Side-chain substitutions in a minibinder for a TIM barrel protein

The target is a TIM barrel protein from Actinomycetes.

Target sequence: ALFGNRIAGVDARVQDVLALENLRLAARAAARIDAQVVLEALNSIESPDYPIVSAAHAVRVIEEVGEPNLRFLCDLYHLARMGEDLFDVIATYADRIGHVQIADAPARSRPGTGTLDFEALFAALDTAGYDGWIGLEYLDPDNDWSWIA

Starting binder sequence: SRWRPVAIVPVAGDPGRDVLALKREGSSARPPTIVSVGTVEVEDDVATLRDRNGNVVATLEDDILTLYDKDGNVVVEYDNSVRR

The predicted pose of the binder on its target:
């Protein structure tokens, strides 16, 4: 669990408060080496026990902690698998995004082989002012990079 | 879109990712240094932060923060006391 405490009898909300405090301290320490701390939302289909499975949940934690280098890892594949409106996510949370990752849905495949409109998604990132990197995290046994040349 | 491929830079705290990345044409953005956190557990005043795969990426004990790389090596150790 995201906010697990192994002390028997401790209420889950108390554990969440402690987790937020420690995440805040970790973000402050990471800032000293110019590092970001990111929270990723995964999909619950492939990772049923993972605690954060929506953009809104991740951003709520980020806002509660309130450190400028604690950012949202916007993995468009996982959000798509959870049925989120990716354009709304990008537009709503752009200033919290620290890193973007992509794969096509539903197979976690090379962009252009599934259902996602990456031309439109890239344009949405541009419109939202995202100026970071986009990490490619997809399954491609042939290692075919021609789609981005 | 003007997103162009760049050299792969491994993401700290996320072992097994050799990720080709895209960078917006004309951007001055540098490769990110990223610590990815999936869970935070606190027991006996020790916090353990783990990535999505369960690897320890940070610990906080007695106001000492320790950050780890993907191989478990200490990258940063810092006294996080905020006292004067």

All structures here are computed, and each outcome reflects a prediction rather than a measured affinity.

Trial 1 makes V6→K and V35→I in the binder. V6 lies against target W133, while V35, in strand 3, touches target V37 and forms backbone hydrogen bonds with Q36 and V38. The variant is predicted to bind more tightly and becomes the parent, the design on which further substitutions are made. K6 still meets W133, and I35 keeps the backbone pairing while reaching target A35. Better packing may help, but neither substitution can be credited alone.

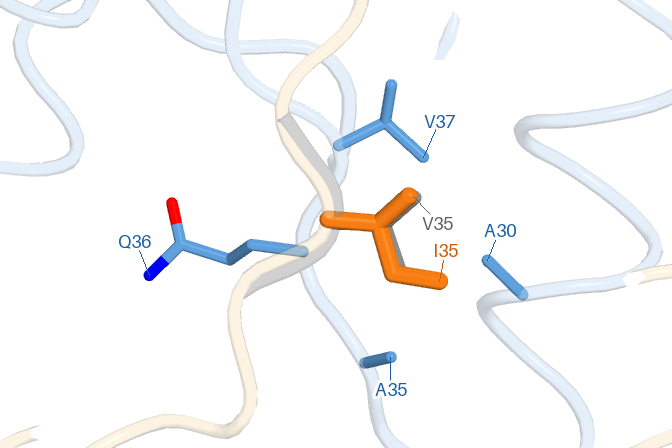
Binder V35→I near target A35, Q36 and V37, with the old side chain gray, the new one orange and target residues blue. In every panel, a dashed line is a polar contact in that particular model; a bond that most other predictions lack is treated as absent in the text.

Trial 2 combines K6→F with R52→E. K6 rests on target W133, and R52, in a loop, forms salt bridges with target E40 and E137. Predicted binding is much weaker, so the parent stays. No reliable pose emerges. Placing a carboxylate among glutamates could be costly, but the phenylalanine may equally be responsible.

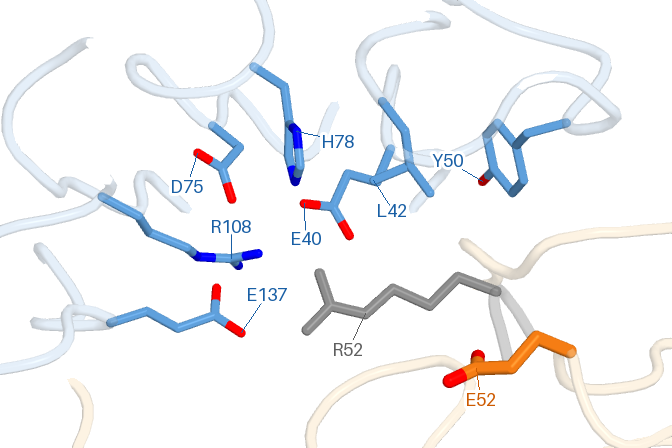
Binder R52→E, laid onto the parent's pose, near target E40, R108 and E137.

Trial 3 tests I35→T alone. I35 touches target A35 and pairs through its backbone with Q36 and V38. This variant is predicted to bind far more weakly and is dropped. The complex cannot be modelled with confidence. Threonine keeps the branched shape that suits a strand but adds a hydroxyl, suggesting that this position needs a nonpolar side chain.

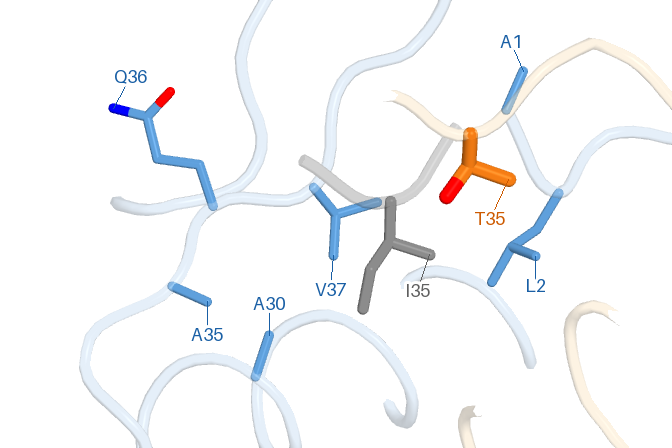
Binder I35→T near target A30, A35, Q36 and V37.

Trial 4 makes V19→I and V37→S. Binder V19, in strand 2, contacts target G135 and L136. Binder V37, in strand 3, contacts target V37 and L39 and pairs with the backbone of V38. The prediction is for much weaker binding, and the parent is kept. Again the pose is uncertain. Serine probably gives up hydrophobic packing, and isoleucine may crowd strand 2, but their effects cannot be separated.

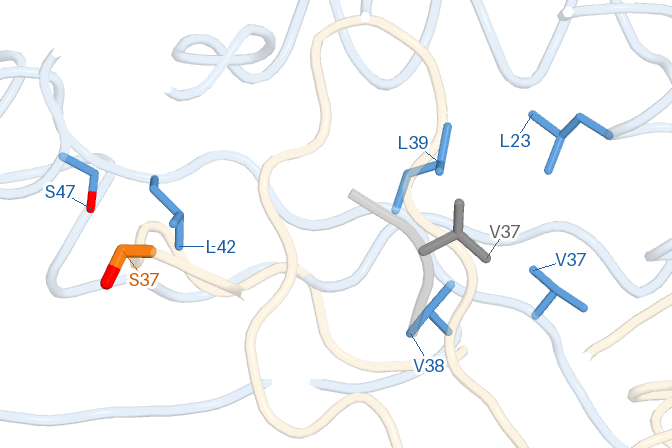
Binder V37→S, laid onto the parent's pose, near target L23, V37, V38 and L39.

Trial 5 changes neighbours in strand 3, G38→A and T39→S. G38 only grazes target F3, Y50 and P51, whereas T39 lies against target G4 and P51. The pair is predicted to bind more tightly and is carried forward. A38 now rests on Y50, while S39 loses the threonine's packing. The added methyl plausibly fills a small gap and steadies the strand, though serine may contribute.

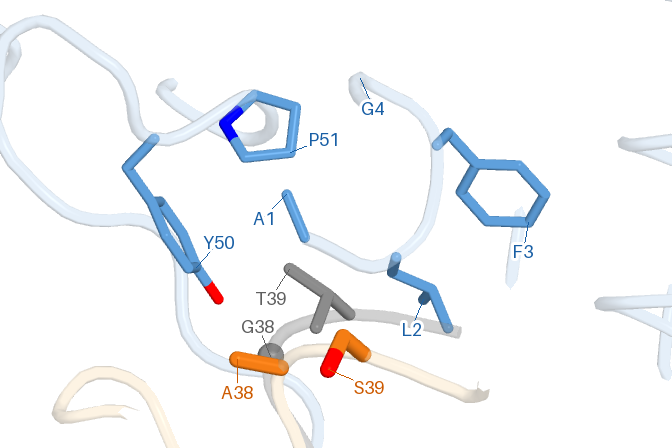
Binder G38→A and T39→S near target F3, G4, Y50 and P51.

Trial 6 pairs A47→S with R52→K. A47, in strand 4, has no lasting contact with the target. In this parent, R52 bridges to target E40, touches L42 and sits near the like charge of R108. Tighter binding is predicted, making this the new parent. S47 hydrogen-bonds to target N22, and K52 reaches both E40 and E137. Either added polar interaction could account for the gain.

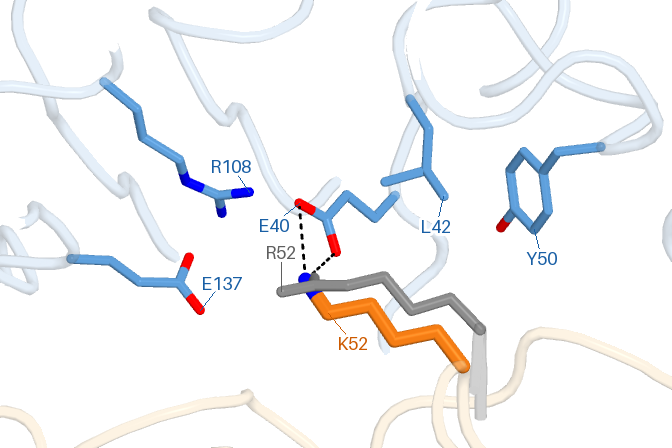
Binder R52→K near target E40, L42, R108 and E137.

Trial 7 makes I35→V and K52→E. I35 pairs with the backbone of target Q36 and V38, and K52 bridges to target E40 and E137. The variant is predicted to bind about as tightly as the parent, which is retained. V35 keeps the pairing and touches target V37. E52 lies near the acidic E40, D75 and E137 of the target, but gains a salt bridge to R108 and a hydrogen bond to H78. This mixed pocket seems able to accept either charge, so charge reversal alone is a doubtful explanation for trial 2.

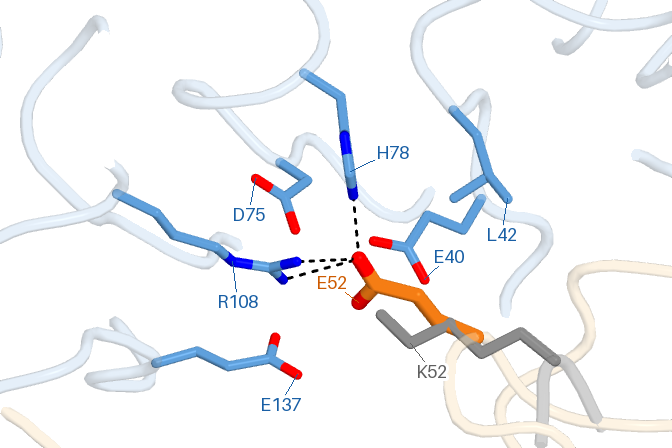
Binder K52→E near target E40, D75, H78, R108 and E137.

Trial 8 introduces E77→W in strand 7, where the glutamate just brushes target R32. The design is predicted to bind more weakly and is set aside. W77 finds no stable partner, and the neighbouring binder residues V76 and Y78 lose contact with target A29 and R28, respectively. A large aromatic with nothing to cover may simply unsettle the strand.

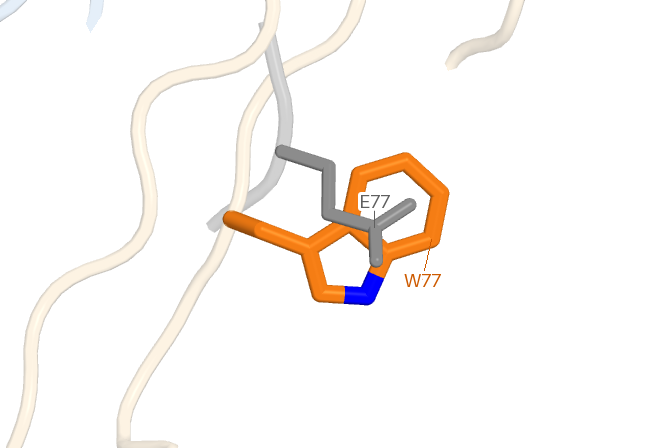
Binder E77→W, with the old binder laid onto the new pose and no target residue close enough to be drawn.

Trial 9 makes two loop substitutions, A29→M and R83→E. Binder A29 hardly reaches target W133, and R83 lies against the similarly charged target R28. Predicted binding is essentially unchanged, and the parent stands. M29 forms a backbone hydrogen bond to W133 and E83 a salt bridge with target R32, but binder A7 loses W133. Gains in these loops may be small or offset by losses elsewhere.

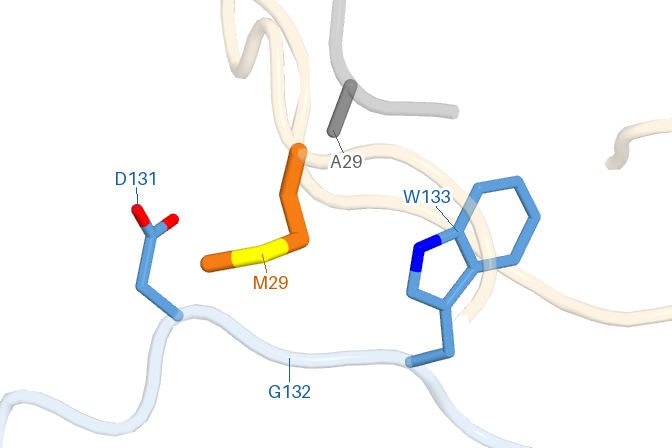
Binder A29→M near target D131, G132 and W133.

Trial 10 combines P15→V in a loop with E41→K in strand 3. Neither original residue touches the target consistently. The variant is predicted to bind more weakly and is not kept. The new residues make no steady contact either, while binder K23 loses its bonds to target D131. Local contacts do not explain the result, and an effect on the binder's own shape is possible.

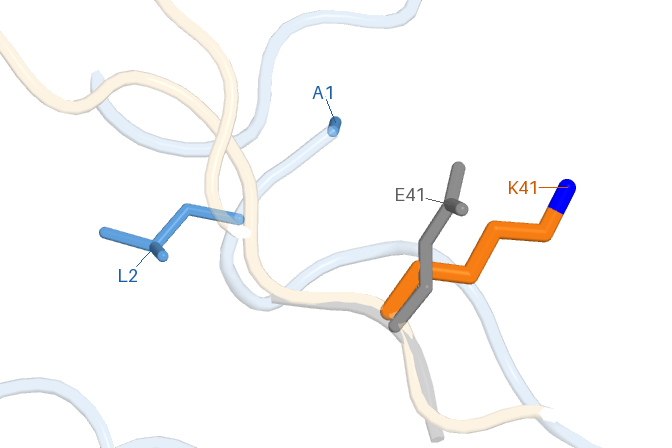
Binder E41→K near target A1 and L2.

Trial 11 tests A38→L, at the alanine resting on target Y50. Much weaker binding is predicted, so alanine remains. L38 still touches Y50, but binder I34, L49 and L65 lose contact with target Q36, N22 and L25, respectively. Leucine seems to fit here only at the expense of packing elsewhere.

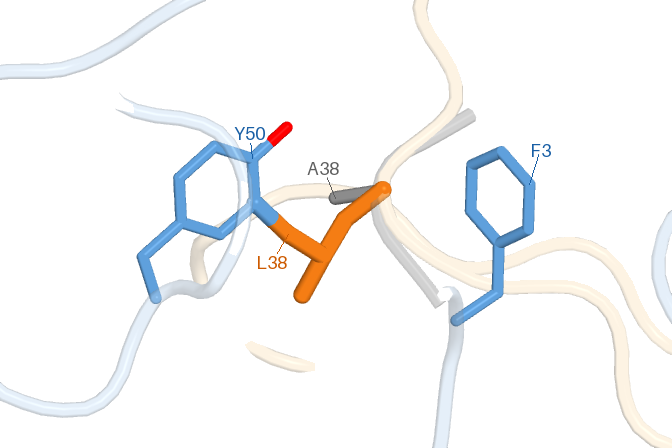
Binder A38→L near target F3 and Y50.

Trial 12 makes I34→V in strand 3, where isoleucine touches target Q36, V38 and H99. The variant is predicted to bind more tightly and takes over as parent. V34 retains only V38, yet a binder loop gains contacts: V11 meets target E137, A12 hydrogen-bonds through its backbone to Q101, and R17 bonds to the backbone of Y138. Removing one methylene may let the binder settle more closely.

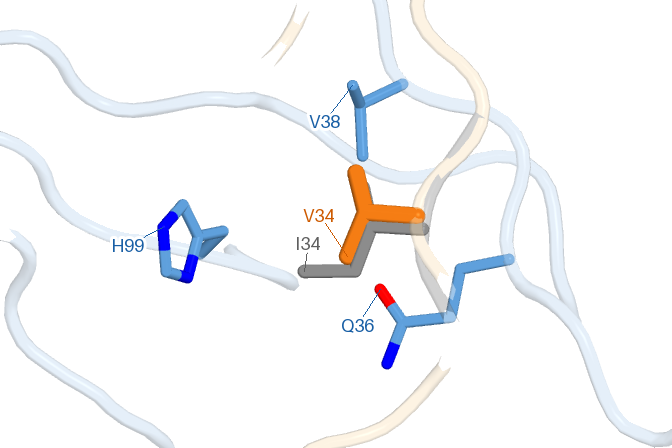
Binder I34→V near target Q36, V38 and H99.

Trial 13 makes V19→I and L65→F. V19 contacts target G135 and L136, and L65, in strand 6, lies on L25 and A26 of a target helix. The pair is predicted to bind far more weakly and is discarded. F65 extends to target A29, but I19 scarcely reaches L136, and binder V11 and A12 lose their contacts. Added bulk at either site could shift the binder. V19→I, shared with trial 4, is a suspect but has not been isolated.

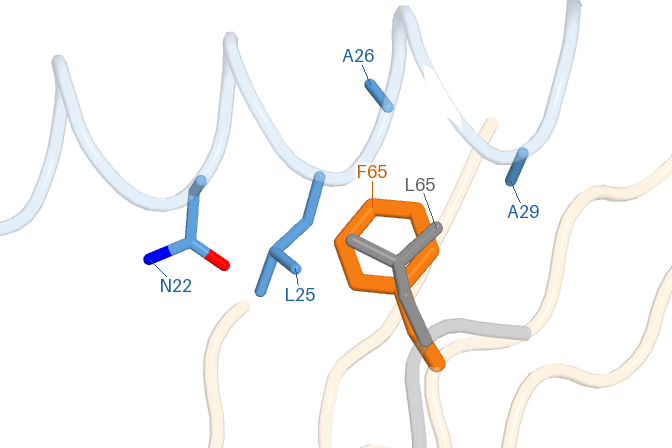
Binder L65→F near target N22, L25, A26 and A29.

Trial 14 pairs L22→Y with E41→A. L22, in strand 2, sits among target F122, I134 and L136 and pairs with the I134 backbone, while E41 grazes target N5. Binding is predicted to be much weaker, leaving the parent in place. Y22 keeps the same partners, A41 has no regular contact, and binder V11 and A12 again disengage. A larger, hydroxyl-bearing ring may suit this hydrophobic patch poorly, although losing E41 could also matter.

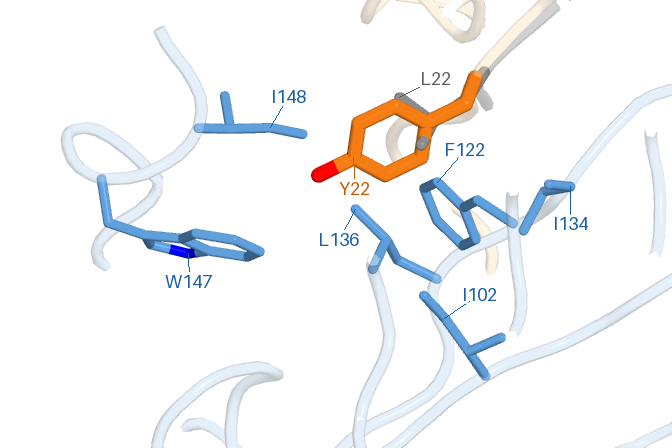
Binder L22→Y near target F122, I134 and L136.

Trial 15 makes A38→W and Y78→D. A38 touches target Y50, and Y78, in strand 7, covers target L25, R28, A29 and R32. The design is predicted to bind more weakly and goes no further. W38 reaches target L42 as well as Y50, while D78 bridges to R32 but loses L25 and R28. Lost helix coverage or bulk at 38 may be the cause. The drop is smaller than with leucine in trial 11, so size alone does not rank the options at 38.

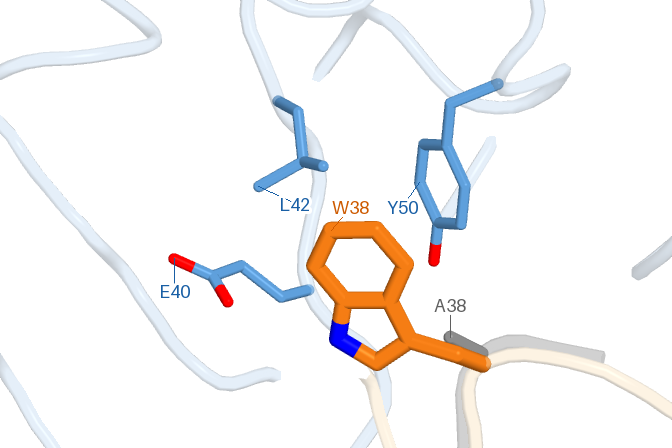
Binder A38→W near target E40, L42 and Y50.

Trial 16 combines R24→Y with I35→T. R24, in strand 2, forms salt bridges with target D126 and D131, and I35 touches target V37 while pairing with Q36 and V38. The variant is predicted to bind much more weakly, and the parent is unchanged. Y24 hydrogen-bonds to D126 but cannot form salt bridges, and T35 keeps the backbone pairing but loses V37. Trial 3 suggests that threonine could be enough to cause the drop, so the cost of tyrosine is unknown.

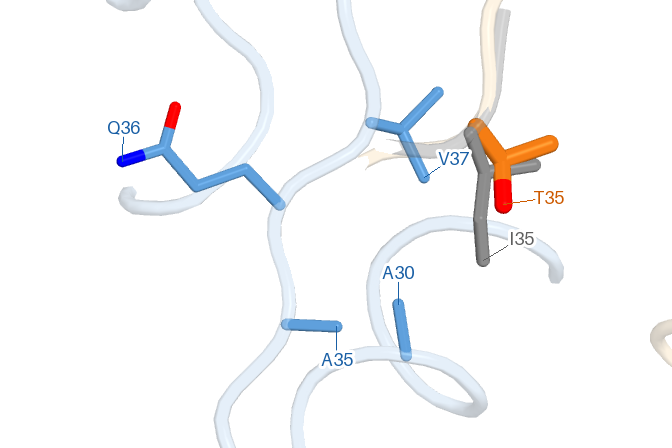
Binder I35→T near target A30, A35, Q36 and V37.

The best design is the parent from trial 12, carrying V6→K, I34→V, V35→I, G38→A, T39→S, A47→S and R52→K. Its interface is modelled with confidence, and it is predicted to bind much more tightly than the starting binder.

Final binder sequence: SRWRPKAIVPVAGDPGRDVLALKREGSSARPPTVISVASVEVEDDVSTLRDKNGNVVATLEDDILTLYDKDGNVVVEYDNSVRR

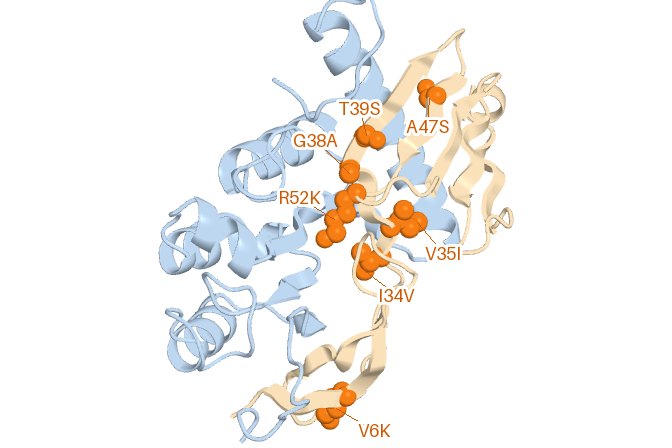
The final complex, with the target pale blue, the binder pale orange and side chains that differ from the start as orange spheres.

The predictions favor a binder that pairs backbones with two target strands: binder L20 and L22 with target L136 and I134, and binder T33, I35 and V37 with target Q36 and V38. Single substitutions support valine at binder 34, a nonpolar branched residue at 35, alanine at 38 and glutamate over tryptophan at 77. Paired substitutions support, less directly, keeping binder V19, L22 and V37 on hydrophobic surfaces, and L65 and Y78 on the target helix around L25.

Around this core, the favored design sets binder K6 against target W133, K23 and R24 by target D131 and D126, and S47 by target N22. Binder 52 appears to suit a charged side chain, with lysine preferred only tentatively. The predictions argue against threonine at 35, leucine at 38 and tryptophan at 77, and counsel caution with extra bulk at 19, 22 and 65, since a side chain can keep its own contacts while others are lost across the interface.